# A minibinder against a bacterial CENP-V/GFA domain-containing protein

Target sequence: MSAAEDQTARRTARCSCGGLTVTARGEPVQVNACSCLACQRMVGSAFSYTAFYSNDAVAIHGDHRSWREPREGGDGRWHERSFCPVCGSTVFVRLEYWPEMTGVSVGGFGDAAFPAPMGFYWTSSRHGWLETSGVEEHQAQ

Starting binder, 77 residues: QTYRLTIEGAHPETARVDSVNEYLRAIHQVYIGGKYKGVDRVKVVKYPDDAPDNLARQAFFYDKNDKLLATITLRRQ

In silico complex, binder last:
Amino acid sequence: MSAAEDQTARRTARCSCGGLTVTARGEPVQVNACSCLACQRMVGSAFSYTAFYSNDAVAIHGDHRSWREPREGGDGRWHERSFCPVCGSTVFVRLEYWPEMTGVSVGGFGDAAFPAPMGFYWTSSRHGWLETSGVEEHQAQ
Amino acid sequence: QTYRLTIEGAHPETARVDSVNEYLRAIHQVYIGGKYKGVDRVKVVKYPDDAPDNLARQAFFYDKNDKLLATITLRRQ
């Protein structure tokens, strides 16, 4: 392989059972955290933490099922989460408005050194104990 | 390769940028970042390498009535 590929970070996110994986090459284009209620319900936690990569940088392996929901806020655009049908973990997401990108659930990487979010969205729904120092905040979209 | 990134609309911007990634981030910022209210649909165009006017990428943002709210243009320099 070329020297450029050898210099590229590689990370693999997986579901709990390992049956669904996503391998991402290079650094993410954008890393977000979001506290909107839809994201909180999706992850079952206080915020989502998602790394977005160009589709060309992502390889998905294993069975998955997907669910599309309208965007929170009523704009009619779908968001699609994809999860392991055996264990239920959501590993990747797709957004209608960002067709060239795949979002990878950062928790699936299992890496405490993964880059911090570049932006934290919908902080108006953020749990009050959650501190976001050093991260650009967006109270709503 | 360097580019010129231009956003046309109610909050115009221009910048020199070093990669397509800045264009991809700008799509996210126009749609989700709150500056442009009422965006309903986005159309993206990828141009061939020999496109006129050094065009590389465009994204067009419309409201529910097909009114153009913003355009992001990426040009090679």
């Amino acid at each position: 392989m070329s020297a450029a590929e050898d210099q590229t970070a590689r990370r693999t996110a997986r579901c709990s059972c390992g049956g669904l994986t996503v391998t991402a090459r290079g650094e993410p284009v954008q890393v977000n955290a979001c506290s909107c209620l839809a994201c909180q319900r999706m992850v079952g936690s206080a915020f989502s933490y998602t790394a977005f990569y160009s589709n060309d940088a992502v390889a998905i392996h294993g069975d998955h099922r997907s669910w599309r929901e309208p965007r929170e806020g009523g704009d009619g655009r779908w968001h699609e989460r994809s999860f392991c049908p055996v264990c239920g973990s959501t590993v990747f997401v797709r957004l209608e408005y960002w067709p060239e990108m795949t979002g990878v659930s950062v928790g699936g990487f299992g890496d405490a050194a993964f880059p911090a979010p570049m932006g934290f969205y919908w902080t108006s729904s953020r749990h009050g104990w959650l501190e976001t120092s050093g991260v650009e905040e967006h109270q709503a979209q | 390769q360097t580019y010129r990134l231009t956003i046309e609309g109610a909050h115009p911007e221009t910048a020199r940028v070093d990669s397509v990634n800045e264009y991809l981030r700008a799509i996210h910022q126009v749609y989700i970042g709150g500056k442009y209210k009422g965006v309903d649909r986005v159309k993206v165009v990828k141009y061939p390498d020999d496109a006129p006017d050094n065009l590389a990428r465009q994204a067009f943002f419309y409201d529910k009535n097909d009114k153009l709210l913003a355009t992001i243009t990426l040009r090679r320099q």

The site on this CENP-V/GFA protein combines strand residues Val29, Asn32, Met101 and Tyr121 with loop residues Arg77, Tyr97, Trp98 and Glu100. The binder meets it mainly through helix 1, with further contacts from strands 3 and 4. All structures and binding effects here are calculated, not observed in experiments. Each trial makes substitutions in the incumbent, the best binder so far.

## Helix 1 and the aromatic patch

Trial 1 changes histidine 28 to threonine and valine 42 to tryptophan, and is predicted to impair binding. His28 had hydrogen-bonded to target Asn32 and lain against Tyr97, Trp98 and Tyr121, while Val42 touched Tyr97. The variant has no reliable placement. Threonine may be too short for this patch, or tryptophan too bulky beside it.

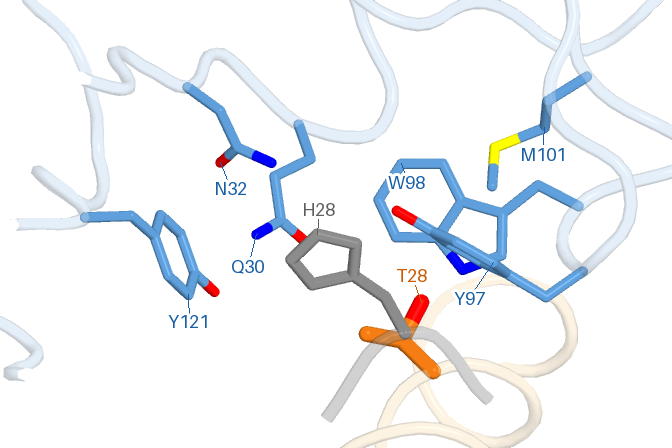
Histidine 28 to threonine near target Asn32, Tyr97, Trp98 and Tyr121, with the old side chain gray, the new one orange and target residues blue. The close-ups each come from a single predicted structure, whose polar contacts are dashed; the description keeps to bonds found in a majority of the models.

Trial 2, histidine 28 to phenylalanine with tyrosine 31 to serine, scores above the incumbent and replaces it. Phe28 gives up the hydrogen bond to target Asn32 but keeps the aromatic neighbors, which plausibly suit a nonpolar ring. Tyr31 had rested on target Arg77 and Tyr97, its backbone bonding to Gln141. Ser31 still touches Tyr97, hydrogen-bonds to that residue's backbone, and uses its own backbone to bond to Arg77. Either substitution could supply the gain.

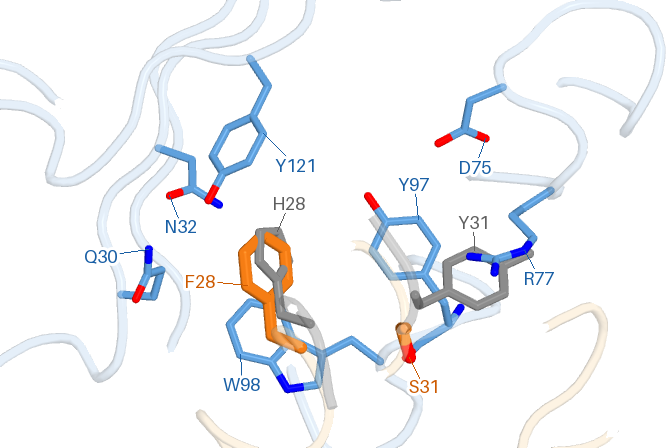
Histidine 28 to phenylalanine and tyrosine 31 to serine, with target Arg77, Tyr97, Trp98 and Tyr121.

## The edges of the interface

Trial 3 takes glutamine 29 to proline and valine 39 to alanine, giving what is expected to be a much weaker binder, with no dependable pose. Gln29 only grazed target Tyr121, but proline lacks the amide hydrogen a helix needs and may distort helix 1. Val39, in a loop, bonded to target Arg77 through its backbone, which alanine could in principle also do.

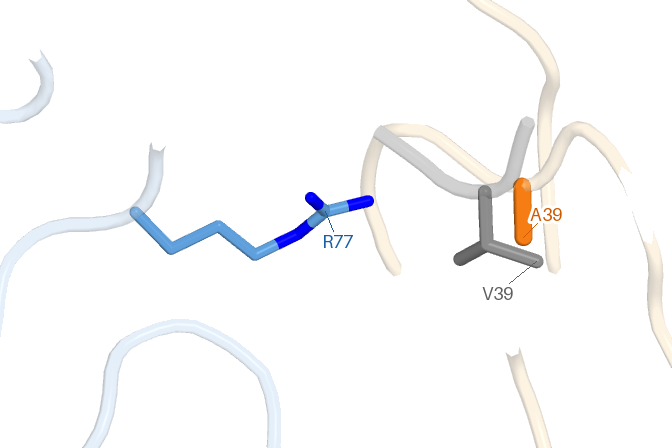
Valine 39 to alanine beside target Arg77.

In trial 4, glutamine 29 to aspartate, lysine 37 to arginine and arginine 57 to asparagine leave predicted binding about unchanged, so the incumbent stays. Asp29 loses the faint touch on target Tyr121, and neither residue at 37 makes a lasting contact. Asn57 trades a salt bridge with target Glu100 for a glancing contact, suggesting that this bridge is dispensable here.

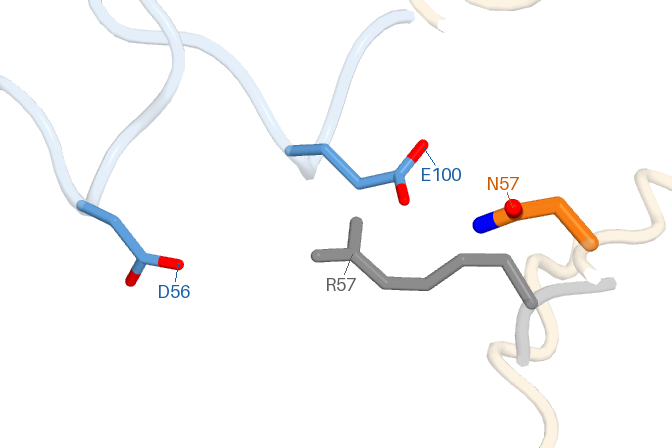
Arginine 57 to asparagine near target Asp56 and Glu100.

## Positions 24 and 28 and their neighbors

Trial 5 combines leucine 24 to phenylalanine, isoleucine 32 to valine and aspartate 40 to serine. It is predicted to improve binding, and all three are carried forward. Phe24 keeps leucine's packing on target Val29, Glu100 and Met101 and the backbone bond to Trp98, and also reaches Ser54. Val32 retains target Tyr97 but loses Tyr121, while Ser40 exchanges a salt bridge to target Arg71 for light contact with Arg77 and Glu96. Fuller packing at 24 is the likeliest explanation, though it is not isolated.

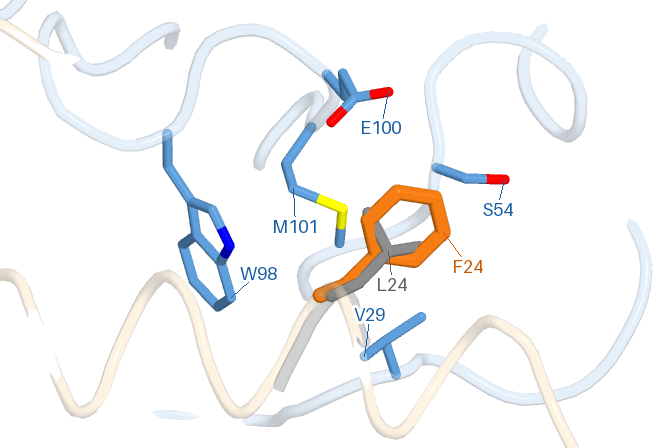
Leucine 24 to phenylalanine among target Val29, Ser54, Trp98, Glu100 and Met101.

With phenylalanine 24 to alanine, phenylalanine 28 to tryptophan and serine 40 to threonine, trial 6 scores far below the incumbent and cannot be placed reliably. Alanine probably leaves a hollow over target Val29 and Met101. Tryptophan may crowd the space Phe28 filled among target Gln30, Tyr97, Trp98 and Tyr121.

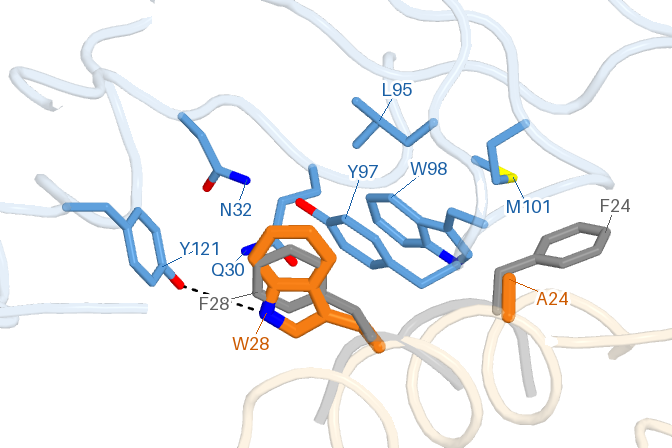
Phenylalanine 28 to tryptophan and phenylalanine 24 to alanine, with target Tyr97, Trp98, Met101 and Tyr121.

Trial 7 changes isoleucine 27 to glycine, phenylalanine 28 to valine and valine 44 to leucine. Binding is predicted to be severely impaired, and no convincing complex forms. Ile27 and Phe28 both covered target Trp98, so shrinking them likely exposes it, and glycine also destabilizes helices. Leucine adds bulk where Val44 already met target Pro99 and Glu100.

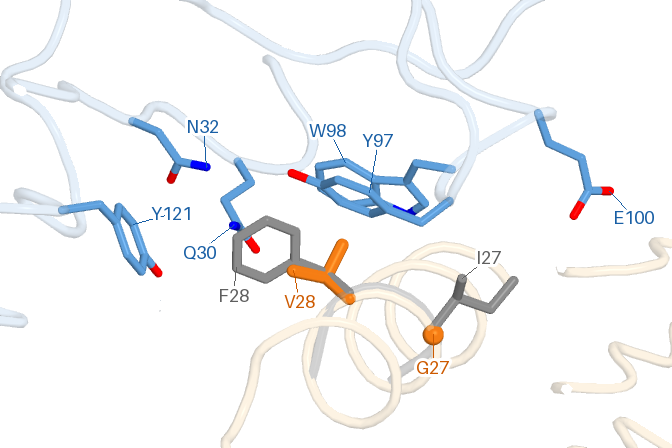
Phenylalanine 28 to valine and isoleucine 27 to glycine, overlaid on the earlier pose beside target Tyr97, Trp98 and Tyr121.

Phenylalanine 28 to asparagine and serine 40 to asparagine make trial 8, expected to be a far weaker binder. Its position on the target is uncertain. Since Ser40 made only marginal contact, suspicion falls on 28, where a small polar amide would poorly replace a ring among the target's aromatics.

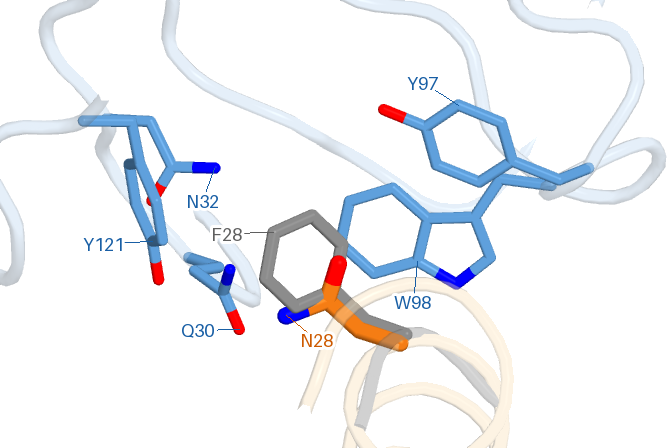
Phenylalanine 28 to asparagine, overlaid on the earlier pose near target Tyr97, Trp98 and Tyr121.

Trial 9 brings phenylalanine 24 to arginine, isoleucine 27 to threonine and valine 32 to isoleucine, and scores far below the incumbent, without a credible pose. Ile32 served against target Tyr97 in earlier designs. More probably the cost lies in placing a charge near target Val29 and Met101, or a hydroxyl against Trp98.

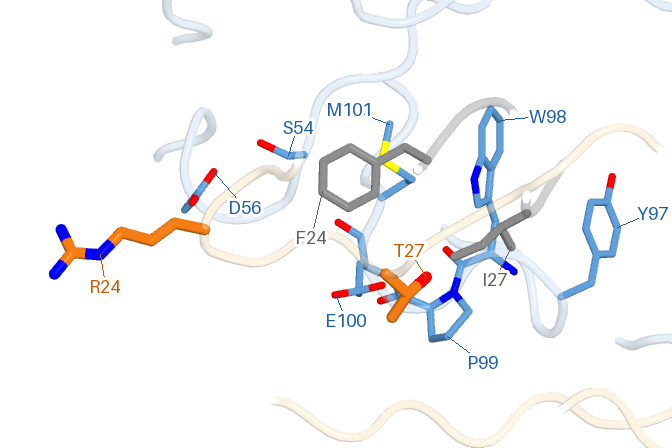
Phenylalanine 24 to arginine and isoleucine 27 to threonine, overlaid on the earlier pose with target Ser54, Trp98, Glu100 and Met101.

## Around target Arg77 and Glu100

For trial 10, valine 39 to alanine and arginine 57 to serine are predicted to impair binding greatly. With no settled pose, neither the backbone bond to target Arg77 nor the salt bridge to Glu100 can be traced. Losing that bridge was tolerated in trial 4, whereas Ala39 also featured in trial 3, so valine may help shape its loop.

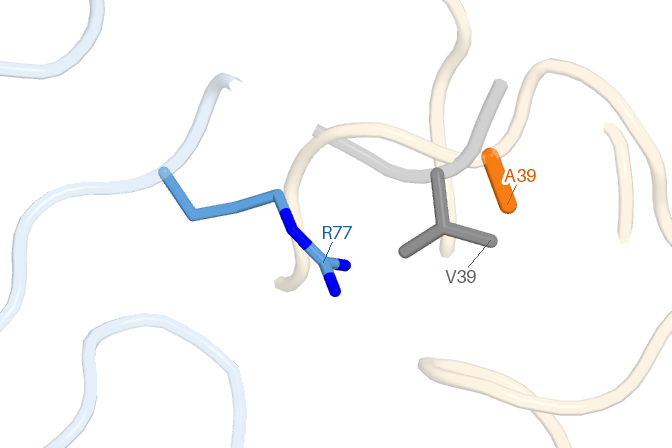
Valine 39 to alanine next to target Arg77.

Trial 11, phenylalanine 24 to tyrosine with serine 40 to alanine, is expected to be a much weaker binder and has no trustworthy placement. Each substitution merely adds or removes a hydroxyl. Tyrosine's may not fit where Phe24 met target Val29, Ser54 and Met101, although an effect at the lightly engaged position 40 cannot be excluded.

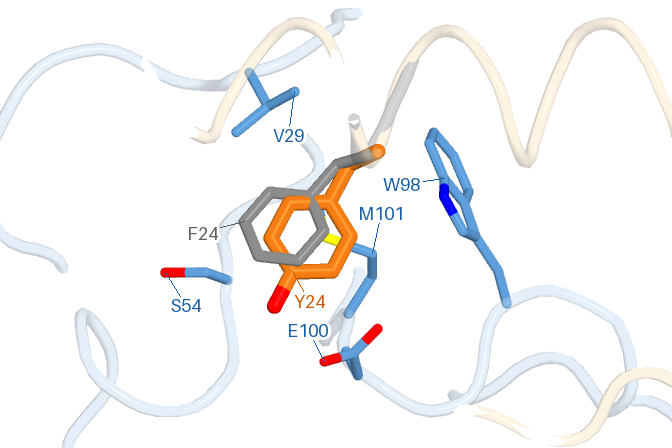
Phenylalanine 24 to tyrosine, overlaid on the earlier pose among target Val29, Ser54, Glu100 and Met101.

## Along helix 1 and strand 3

Trial 12 changes arginine 25 to histidine, phenylalanine 28 to leucine and valine 42 to alanine. It scores far below the incumbent, and its pose is unresolved. Histidine may not reach the backbone of target Val29, to which Arg25 hydrogen-bonded. Leucine lacks a flat face for the aromatic patch, and alanine offers less to target Tyr97 and Pro99.

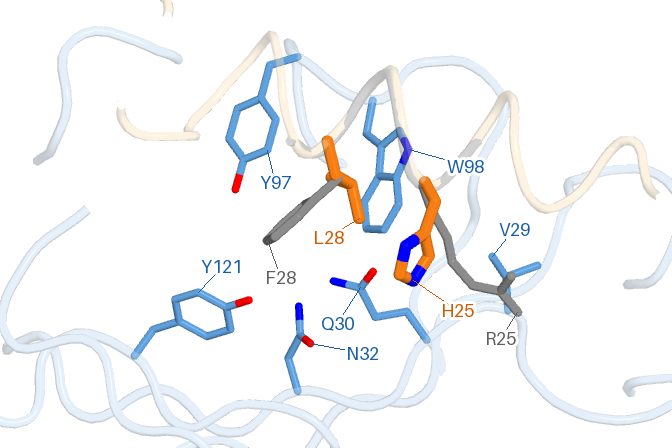
Phenylalanine 28 to leucine and arginine 25 to histidine, overlaid on the earlier pose with target Val29, Tyr97, Trp98 and Tyr121.

In trial 13, arginine 25 to asparagine, isoleucine 27 to alanine and phenylalanine 28 to leucine are predicted to impair binding sharply, leaving the docking uncertain. The shorter side chains probably forfeit the bond to target Val29 and cover less of Trp98. Leu28 recurs, but never alone, so its share is unknown.

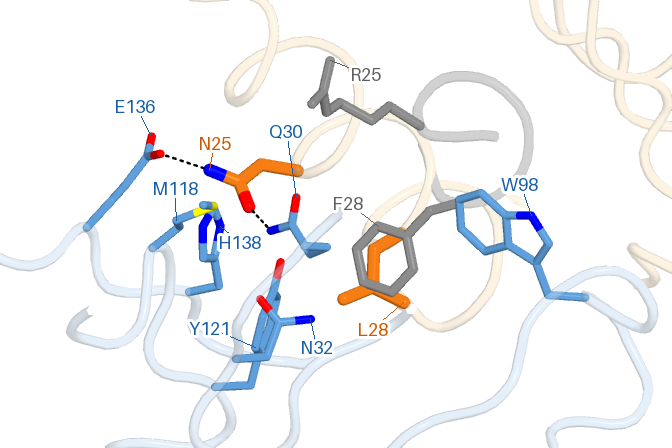
Phenylalanine 28 to leucine and arginine 25 to asparagine, with target Gln30, Asn32, Trp98 and Tyr121.

Serine 31 to tyrosine and valine 39 to isoleucine put trial 14 far below the incumbent's score, with no reliable complex. Tyrosine is unlikely to reproduce serine's close hydrogen bond to the backbone of target Tyr97. The starting design accommodated Tyr31, however, so the altered surroundings or the larger residue at 39, near target Arg77, may matter.

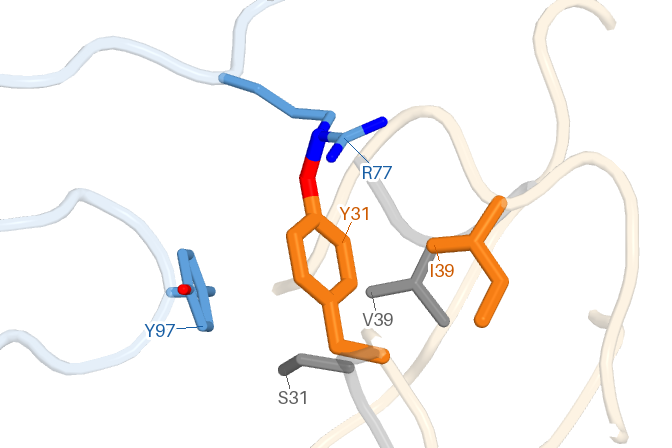
Serine 31 to tyrosine and valine 39 to isoleucine beside target Arg77 and Tyr97.

Trial 15 pairs isoleucine 27 to valine with valine 44 to alanine. This is expected to be a stronger binder and becomes the incumbent. Val27 still rests on target Trp98, Ala44 keeps Glu100 but loses Pro99, and the binder's Tyr23 now contacts Glu100. Trimming these side chains while keeping them nonpolar may let the surfaces settle closer.

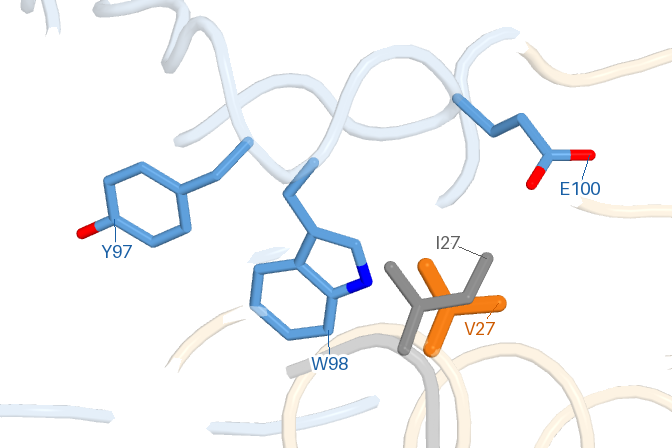
Isoleucine 27 to valine near target Tyr97, Trp98 and Glu100.

## The rim and the outer surface

Trial 16, asparagine 21 to arginine, valine 32 to glutamine and arginine 57 to lysine, is predicted to impair binding. Arg21 keeps contact with target Val29 and adds hydrogen bonds to the backbone of Glu27 and Pro28. But Gln32 only skims target Arg77, Tyr97 and Tyr121, where valine packed on Tyr97. Lys57 keeps the salt bridge to target Glu100 while losing one to Asp56, and binder Ser31 loses its bond to Tyr97. These losses apparently outweigh the new bonds.

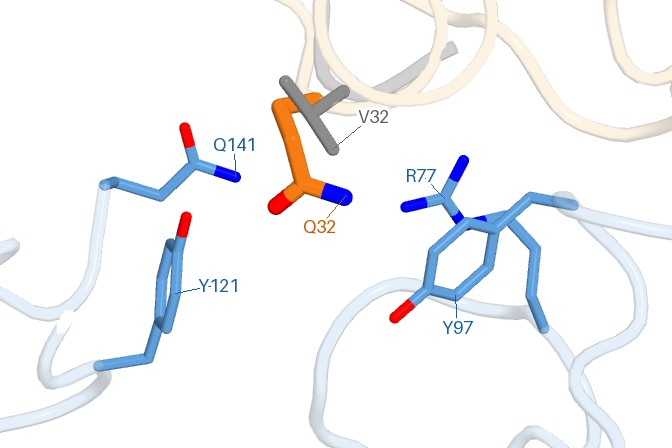
Valine 32 to glutamine with target Arg77, Tyr97, Tyr121 and Gln141.

Trial 17 changes alanine 10 to lysine, arginine 16 to glutamate and lysine 43 to glutamate, scores above the incumbent and takes its place. None of these positions makes a lasting target contact before or after, so contacts do not explain the gain.

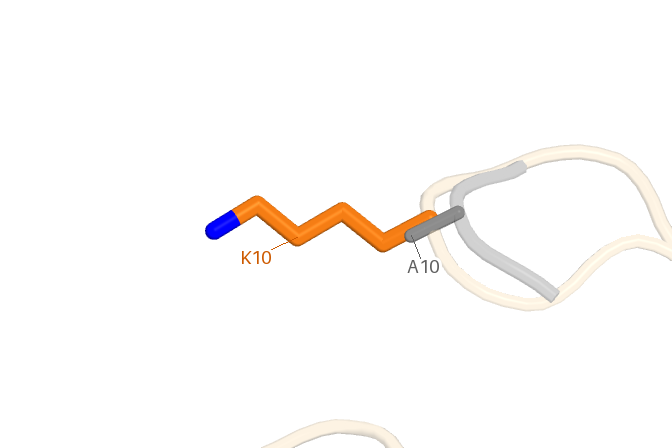
Alanine 10 to lysine, with no target residue close enough to draw.

## What the target wants

The best design combines trials 2, 5, 15 and 17. It is expected to be a far stronger binder than the start, and its interface is modelled with confidence.

Final sequence: QTYRLTIEGKHPETAEVDSVNEYFRAVFQVSVGGKYKGVSRVEAVKYPDDAPDNLARQAFFYDKNDKLLATITLRRQ

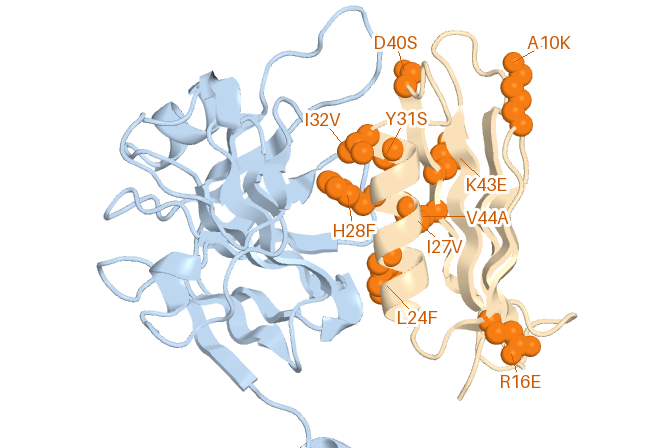
The whole final complex, target pale blue and binder pale orange, with side chains that differ from the start as orange spheres.

The predictions favor a nonpolar core on helix 1: Phe24 over target Val29 and Met101, Val27 on Trp98, and Phe28 among Tyr97, Trp98 and Tyr121. Beside it, they favor small, polar Ser31 bonding to target Tyr97 and Arg77, and Arg25 reaching the Val29 backbone. Strand 3 contributes compact side chains, Val42 on target Tyr97 and Pro99 and Ala44 on Glu100. The target's acidic edge suits a hydrogen-bonding Tyr23 at Glu100 and basic partners, Lys46 at Asp56 and Arg57 at both, although an earlier design tolerated losing Arg57.

The predictions disfavor replacing either phenylalanine, putting proline or glycine in helix 1, shortening Arg25, making 27 or 32 polar, and changing Val39. Because substitutions always came in groups, each of these preferences remains an inference.